A phenylalanine stands on a helix of the target, a phage tail assembly chaperone from Stutzerimonas, in a site that mixes hydrophobic and charged side chains. The binder is a helical miniprotein of 94 residues. Every structure and outcome here comes from computation, and nothing was measured.

Target sequence: MTTKKAAIDKPFNLADFFTVPVAQAGKPLPLKKPDGTETEYHLMVLGVDAPAARQALLAVQRLFRDERNDKMTDDEKQAIAERASLQYRTALVAGWNLPIEFNKEAVGDLLTNNPGLSLEIEQFSGDRTRFFASTLAA

Starting binder sequence: SEKAIEKFIDTAKEIEEFLSEQFDDPDNEELFEEFLEELLSSDPSGGWELIFDFVDKIEKNSGASDDELFELMQFLQELINYVNKIQEEEEESQ

Predicted structure:
């Protein structure tokens, strides 16, 4: 109750309600080893409201549309979709604090070989409450 | 939980409304029903195959602008997130 006046003193700023700039800058997703051990590492992941995330999503739908045809089997369509989803999730990763230079090929290798992380990137990007609450560890 | 199930149902209704408002093809509701049946019976990690296939069928039936495709795919991602949350909560209650 006594802190209510201090919070009210803050002037209104419409930009406090903007999601796009924060989503485009990205938020940290902590990395864990497969055994659940916490690490000091994180990926910087774009939020779904980011212009780059929108463009990546549209690009992978176009990839699926352009590569499919009526003669393909379900397995062949599934393979295109798996490649497209990997491409989308890779595009959501905008950086990291790993002790190697950031590069998208390495992101692709990581997600290919860690399907749980690949899915978690997408879930984190799309869970607005979790995404906007995420901060770097001190 | 009941909250995640309610969110799933609400999102599915929003998608049905979106399809009827933005696309002029009655077959789209049947396609969405087939999508839902497959989504609920499959492993949620494979949801992208379902999204791309469904969106491709909608575009083939009705056409779609980039804005319409984006909005539809965002709704479908949200839907899959609720399915994943429901399954995650089921595993925790075991």
């Amino acid at each position: 109750m006594t802190t209510k006046k201090a919070a009210i003193d803050k002037p209104f700023n419409l930009a406090d309600f903007f999601t796009v700039p924060v989503a485009q800058a990205g938020k940290p997703l902590p990395l864990k080893k497969p055994d659940g051990t916490e690490t000091e590492y994180h990926l910087m992941v774009l939020g779904v409201d980011a212009p780059a995330a929108r463009q990546a999503l549209l690009a992978v739908q176009r990839l699926f549309r352009d590569e499919r045809n009526d003669k393909m089997t379900d397995d062949e369509k599934q393979a295109i979709a798996e490649r497209a989803s990997l491409q989308y999730r890779t595009a959501l990763v905008a950086g990291w604090n790993l002790p190697i230079e950031f590069n998208k090929e390495a992101v692709g290798d990581l997600l290919t070989n860690n399907p749980g992380l690949s899915l978690e990137i997408e879930q984190f990007s799309g869970d607005r409450t979790r995404f906007f609450a995420s901060t770097l560890a001190a | 939980s009941e909250k995640a199930i309610e969110k799933f149902i609400d999102t599915a209704k929003e998608i049905e409304e979106f399809l009827s408002e933005q696309f002029d093809d009655p077959d789209n509701e049947e396609l969405f029903e087939e999508f839902l049946e497959e989504l609920l019976s499959s492993d949620p990690s494979g949801g992208w195959e379902l999204i791309f296939d469904f969106v491709d069928k909608i575009e083939k039936n009705s056409g779609a602008s980039d804005d319409e495709l984006f909005e539809l795919m965002q709704f479908l991602q949200e839907l899959i997130n609720y399915v994943n949350k429901i399954q995650e909560e089921e595993e925790e209650s075991q």

Each trial mutates the working design, the best binder so far. Mutated residues are the binder's, and the partners they touch are the target's.

## Trial 1

On binder helix 3, Trp48 packs against Leu57, Ser85, Tyr88 and Glu122, hydrogen bonding to the last, while Asp56 forms a salt bridge with Arg68. What does Trp48Tyr/Asp56Asn do?

Prediction: Predicted binding is essentially unchanged. Tyr48 retains Tyr88 and the Glu122 hydrogen bond, and Asn56 hydrogen bonds to Gln61. The binder's Glu49 and Asp53 take over Arg68, perhaps compensating.

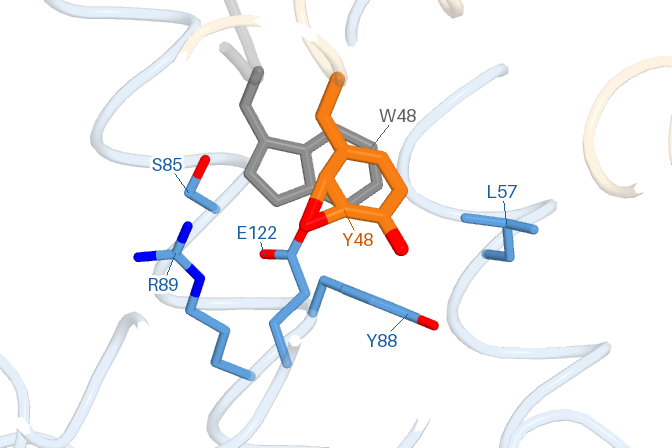
Trp48Tyr near Tyr88 and Glu122, with the old side chain gray, the new one orange and target residues blue. Dashes in these pictures mark polar contacts in a single prediction; the text counts only contacts that most of the models share.

## Trial 2

Asp66, on binder helix 4, forms a salt bridge with Arg62. How does Asp66Asn fare?

Prediction: The variant is expected to be a weaker binder. Asn66 hydrogen bonds to Arg62 and touches Arg54 and Leu58, but a neutral amide probably cannot replace the charge attraction.

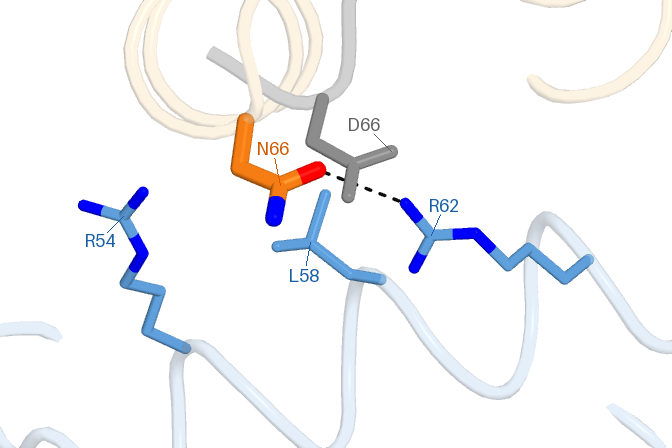
Asp66Asn with Arg54, Leu58 and Arg62.

## Trial 3

Lys60, on helix 3, pairs with Asp70 but lies near the like-charged Arg68. Asn84, on helix 4, grazes Leu119 and Gln123. What follows from Lys60Trp/Asn84Val?

Prediction: Predicted affinity stays about level. Trp60 finds no lasting partner, and Val84 just brushes Gln123. Losing an attraction and a repulsion together may even out.

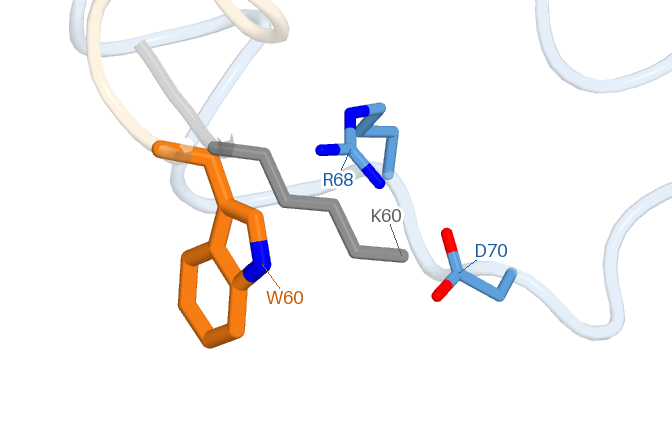
Lys60Trp with Arg68 and Asp70.

## Trial 4

What happens when Asp66Thr replaces the binder's partner for Arg62?

Prediction: This is a predicted loss. The model cannot place the binder reliably, so contacts offer no explanation, though both neutral replacements suggest that the charge helps.

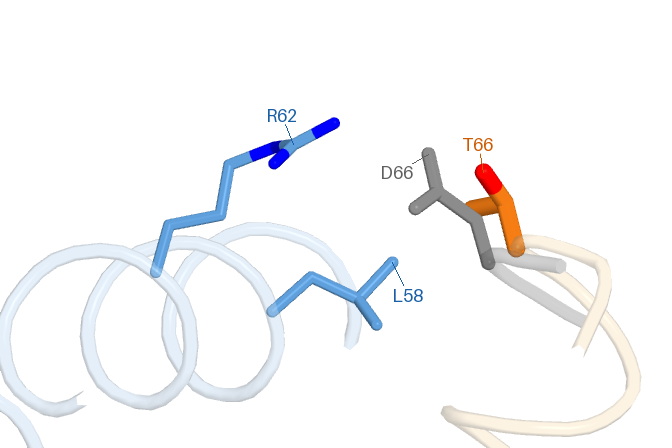
Asp66Thr with Leu58 and Arg62.

## Trial 5

Phe52, on helix 3, sits against Val60, Gln61, Phe64, Ala81 and Ala84. What is the effect of Phe52Leu?

Prediction: The variant is predicted to bind far better and becomes the working design. Leu52 keeps these partners except Ala84, while the binder's Trp48 reaches Val60 and its Asp53 reaches Phe64. A smaller hydrophobic side chain probably lets the helix settle more snugly.

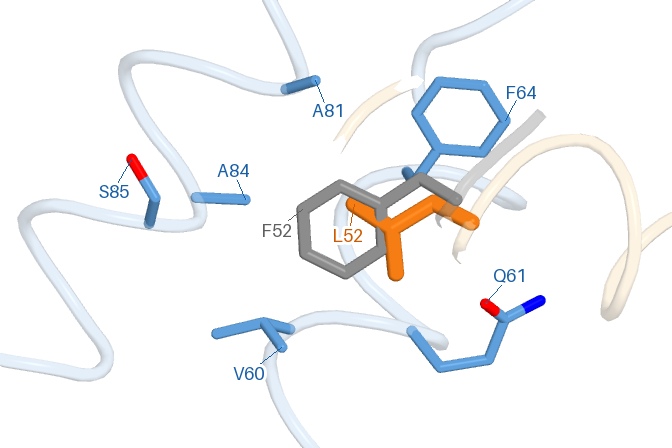
Phe52Leu among Val60, Gln61, Phe64 and Ala81.

## Trial 6

Asp53, next along the helix, rests on Phe64 and forms a salt bridge with Lys77. How does Asp53Val compare?

Prediction: Predicted binding is much weaker. Val53 still touches Phe64 but cannot pair with Lys77, and the binder's Trp48 loses Val60 and Ser85. The salt bridge may help seat the helix.

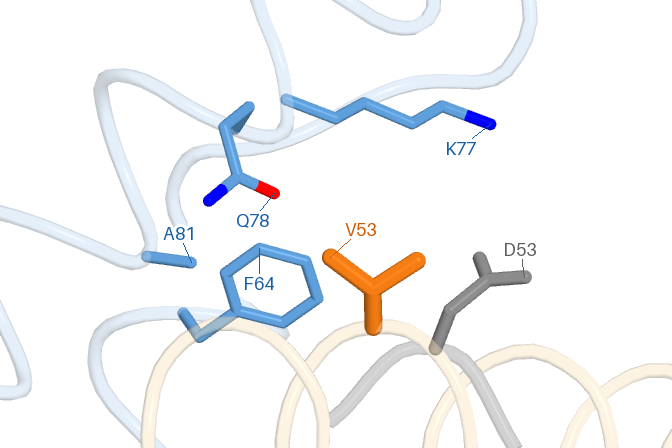
Asp53Val with Phe64 and Lys77.

## Trial 7

Gln74, on helix 4, only skims Val48, Leu57 and Arg128. What does Gln74Lys bring?

Prediction: There is no clear predicted gain or loss. Lys74 packs on Val48 and pairs with Asp49, but repulsion from Arg128 may offset this.

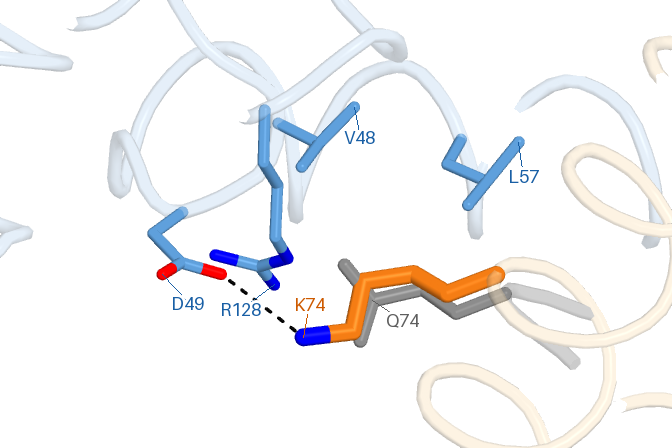
Gln74Lys with Val48, Asp49 and Arg128.

## Trial 8

Trp48 now contacts Leu57, Val60, Ser85, Tyr88 and Glu122, and Met73 on helix 4 lies against Leu57 and Gln61. What comes of Trp48Gln/Met73Ser?

Prediction: Predicted affinity is lower. The binder shifts, Gln48 gives up Leu57 and Val60, and Ser73 only hydrogen bonds to Gln61. Lost hydrophobic packing is the likely cause, though neither mutation is tested alone.

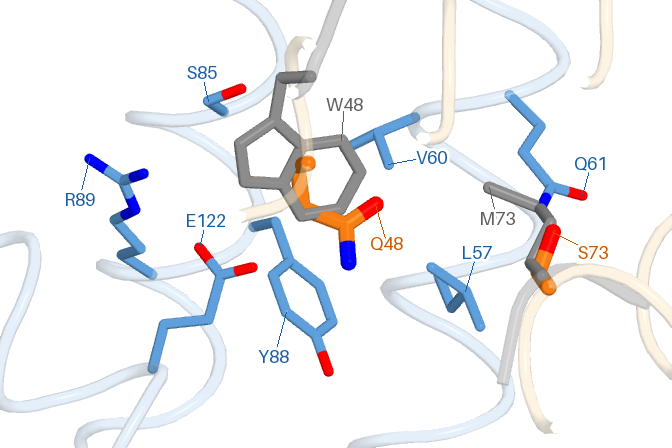
Trp48Gln/Met73Ser with Leu57, Val60, Gln61 and Tyr88.

## Trial 9

Leu52 nestles among Val60, Gln61, Phe64 and Ala81, while Phe70 on helix 4 covers Arg54 and Leu57. How does Leu52Pro/Phe70Glu fare?

Prediction: A large predicted loss results, with no dependable model of the complex. Proline may distort helix 3, and glutamate is a poor partner for a leucine, so either could be responsible.

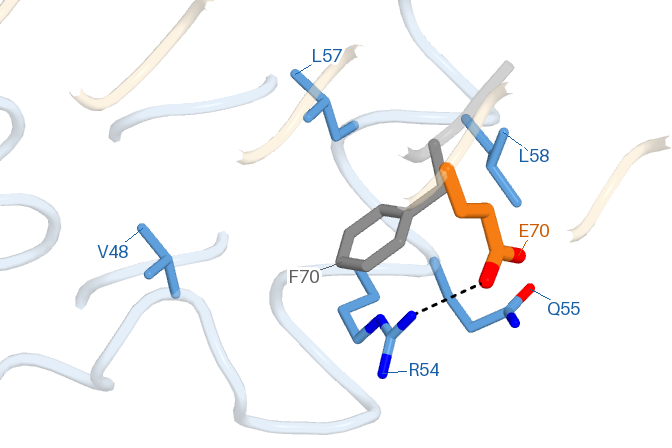
Phe70Glu with Arg54, Leu57 and Leu58.

## Trial 10

Lys60 still lies between Asp70 and Arg68. What does Lys60Tyr do?

Prediction: The variant is predicted to bind about as well. Like tryptophan earlier, Tyr60 makes no persistent contact, suggesting that this position contributes little.

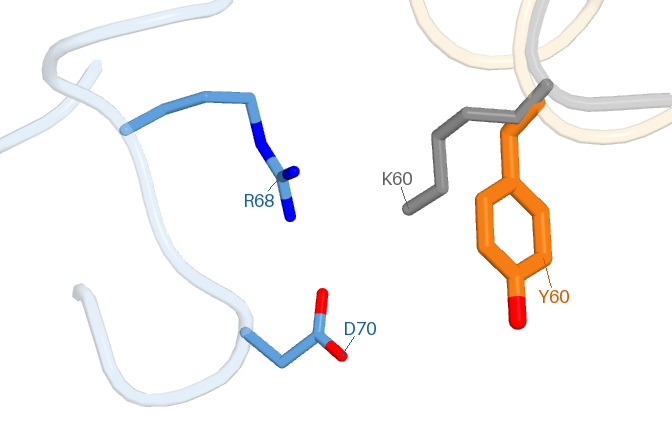
Lys60Tyr with Arg68 and Asp70.

## Trial 11

Leu52 packs around Val60 and Phe64, and Phe70 on Arg54 and Leu57. What is the result of Leu52Ile/Phe70Leu?

Prediction: The variant is expected to be a much weaker binder. Leu70 keeps the phenylalanine's partners, but Ile52 holds only Phe64. Isoleucine branches next to the backbone, which may keep it from reaching as leucine does.

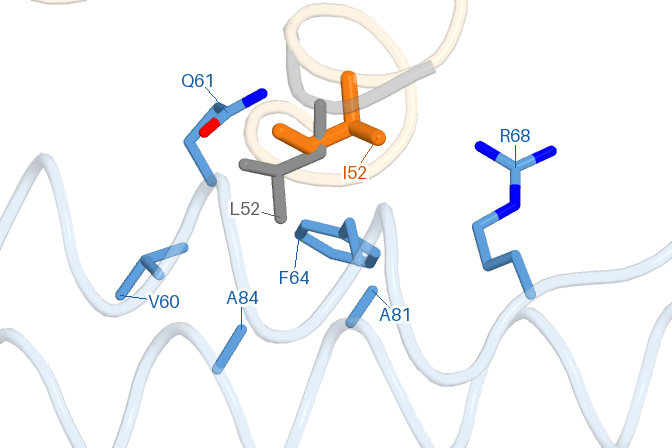
Leu52Ile with Val60, Gln61, Phe64 and Ala81.

## Trial 12

Leu52 and Asp56 both touch Phe64, and Asp56 also pairs with Arg68. What happens with Leu52Trp/Asp56Tyr?

Prediction: Predicted affinity is far lower. Trp52 spreads to Leu57, Ser85 and Tyr88, while the binder's Trp48 loses Val60 and Ser85, which suggests crowding. Tyr56 packs on Phe64, Arg65 and Arg68 but forfeits the salt bridge.

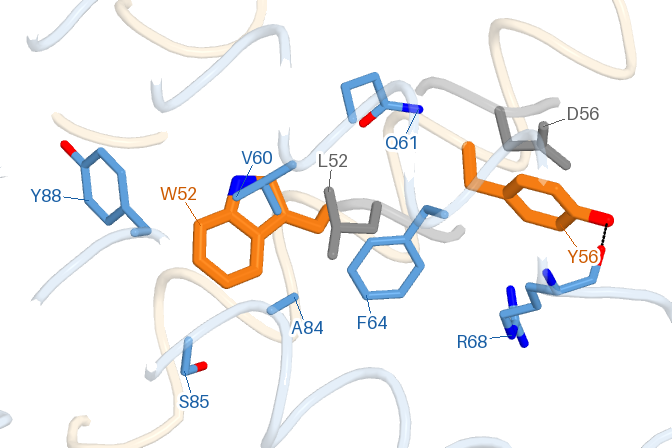
Leu52Trp/Asp56Tyr with Val60, Phe64, Arg68 and Tyr88.

## Trial 13

Starting from the same contacts with Phe64 and Arg68, how does Leu52Phe/Asp56Asn compare?

Prediction: It is predicted to bind worse. Asn56 trades the salt bridge for a hydrogen bond to Gln61, and with Phe52 back, the binder's Trp48 again lacks Val60. The ring is the likelier cause, given trial 5 and the tolerance of Asn56 in trial 1.

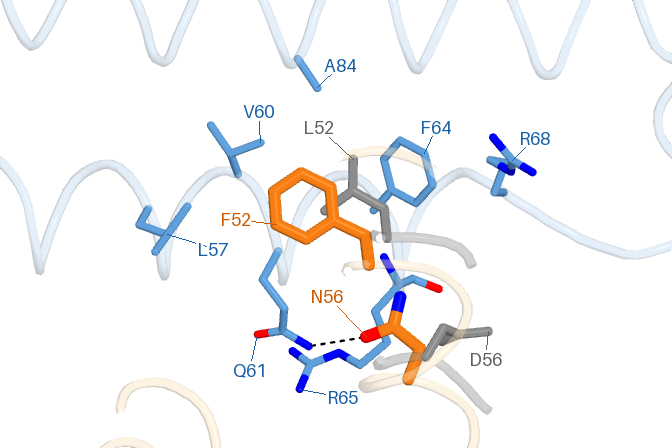
Leu52Phe/Asp56Asn with Val60, Gln61, Phe64 and Arg68.

## Trial 14

Asp67, on helix 4, forms a salt bridge with Arg54, which Phe70 also touches along with Leu57. What does Asp67Gln/Phe70Leu do?

Prediction: Predicted binding hardly moves. Gln67 scarcely reaches Arg54, while Leu70 packs on Arg54, Leu57 and Leu58. This tolerance points to Ile52 as the main problem in trial 11.

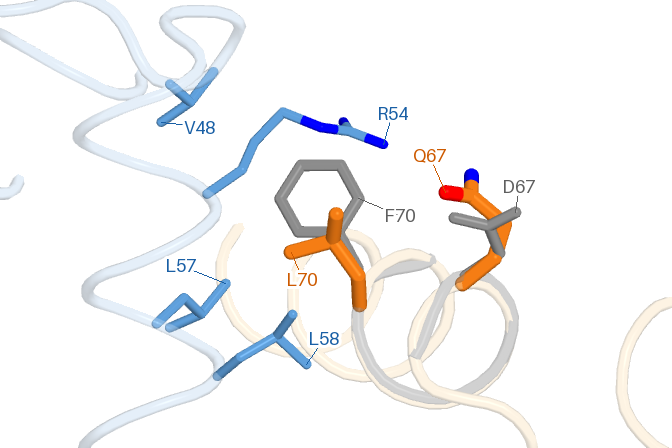
Asp67Gln/Phe70Leu with Arg54, Leu57 and Leu58.

## Trial 15

Gln77, on helix 4, lightly touches Leu57, Tyr88 and Glu122. What is the effect of Gln77Asp?

Prediction: The predicted loss is large. Asp77 presses against Glu122, and the binder's Leu52 loses Val60. Repulsion between the acids probably unsettles the neighboring packing.

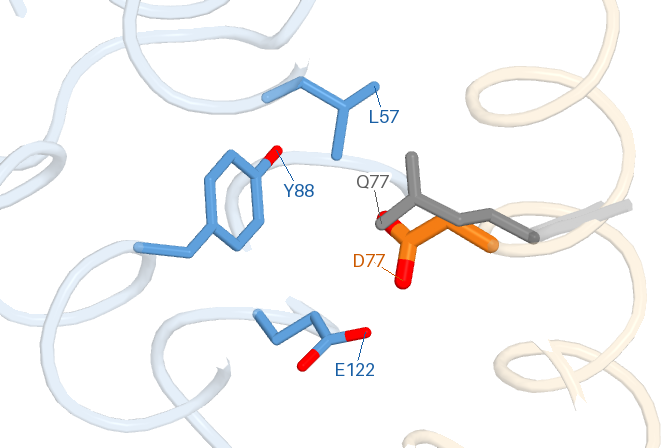
Gln77Asp with Leu57, Tyr88 and Glu122.

## Trial 16

Phe70 lies on Arg54 and Leu57, and Gln74 brushes Val48, Leu57 and Arg128. How does Phe70Trp/Gln74Arg fare?

Prediction: Predicted affinity is higher, and both mutations enter the working design. Trp70 packs on Arg54 and Leu58, while Arg74 lies along Val48 and Leu57 despite the nearby Arg128. The larger side chains may cover this patch better, but their shares cannot be separated.

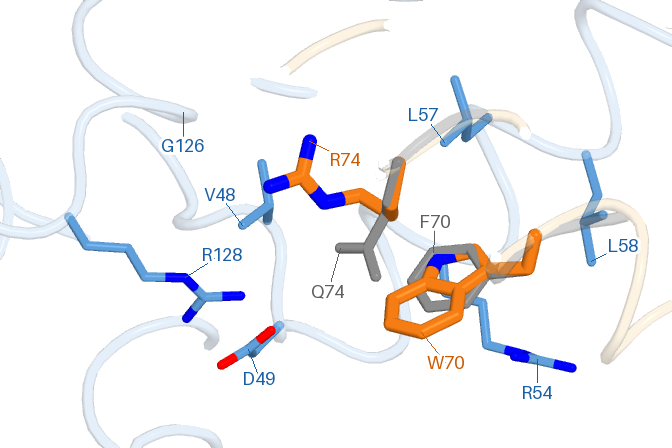
Phe70Trp/Gln74Arg with Val48, Arg54, Leu57, Leu58 and Arg128.

## Trial 17

Leu52 contacts Val60, Gln61, Phe64 and Ala81, whereas Asn84 barely meets Gln123. What follows from Leu52Val/Asn84Gln?

Prediction: The variant is predicted to bind much worse, and its placement is uncertain. The short, branched valine is the likelier cause, since position 84 tolerated change in trial 3.

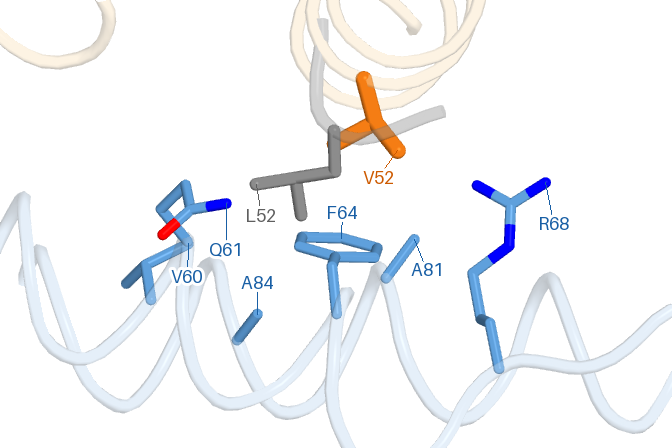
Leu52Val with Val60, Gln61, Phe64 and Ala81.

## Trial 18

Leu52 has those same partners, and Lys60 sits by Asp70 and Arg68. What does Leu52Ile/Lys60Glu do?

Prediction: Predicted binding is far weaker. Glu60 gains a salt bridge with Arg68, but Ile52 again touches only Phe64. The repeated pattern suggests that isoleucine fits poorly.

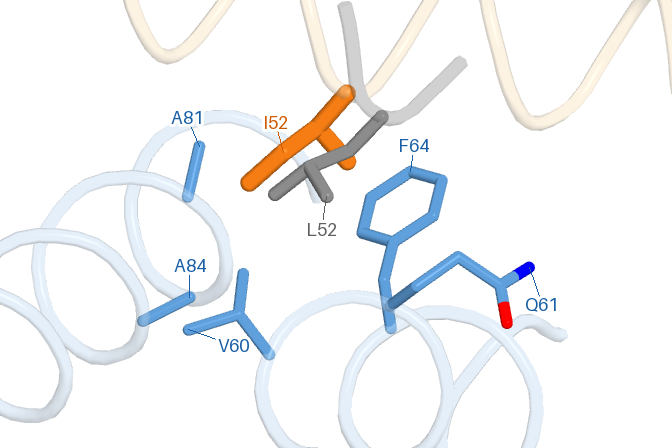
Leu52Ile with Val60, Gln61, Phe64 and Ala81.

## Trial 19

Gly46, on helix 3, has no regular partner, and Asn81, on helix 4, grazes Gln123. What comes of Gly46Arg/Asn81Asp?

Prediction: The variant is expected to be a stronger binder, and both mutations are kept. Arg46 only skims Asp74 and Gln78, Asp81 makes no lasting contact, and the binder's Ser45 gains a backbone hydrogen bond with Gln78. These contacts explain little, though replacing glycine may steady the helix.

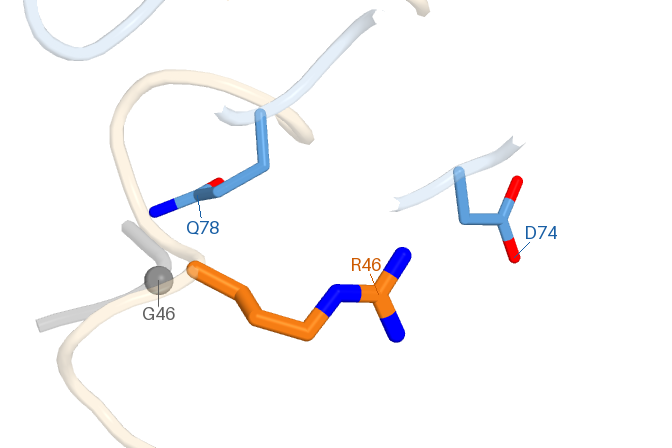
Gly46Arg with Asp74 and Gln78.

## The resulting design

The best design carries Gly46Arg/Phe52Leu/Phe70Trp/Gln74Arg/Asn81Asp. Its interface is modelled with confidence, and it is predicted to bind far better than the starting binder.

Final binder sequence: SEKAIEKFIDTAKEIEEFLSEQFDDPDNEELFEEFLEELLSSDPSRGWELILDFVDKIEKNSGASDDELWELMRFLQELIDYVNKIQEEEEESQ

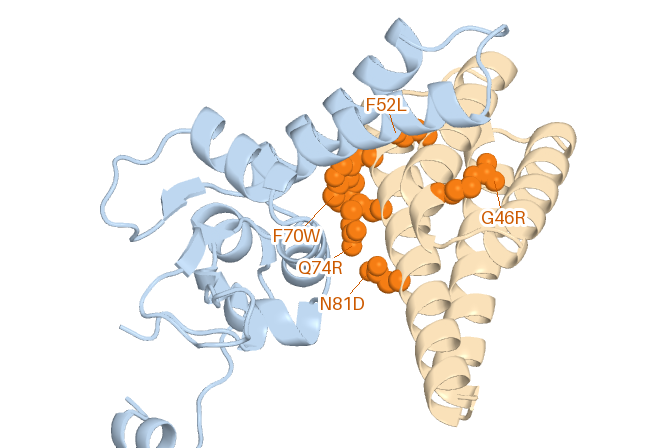
The final complex, with the target pale blue, the binder pale orange and the side chains that differ from the start as orange spheres.

## What this target wants

The predictions favor a closely fitted hydrophobic center. Binder position 52 does best with leucine against the target's Val60, Gln61, Phe64 and Ala81. Designs with aromatic rings, isoleucine, valine or proline there all rank lower. Position 48 suits an aromatic residue that packs on the target's Tyr88 and hydrogen bonds to Glu122. On helix 4, the binder's Trp70, Met73 and Arg74 together cover the target's surface around Leu57.

Around this center, the predictions favor binder acids facing target bases, above all Asp53 opposite Lys77. The binder's Asp66 is also preferred, although its salt bridge with the target's Arg62 is absent from the final model. Binder positions 56, 60, 67 and 84 appear more forgiving. The predictions argue against an acid at binder position 77, beside the target's Glu122, and against making positions 48 and 73 both smaller and polar.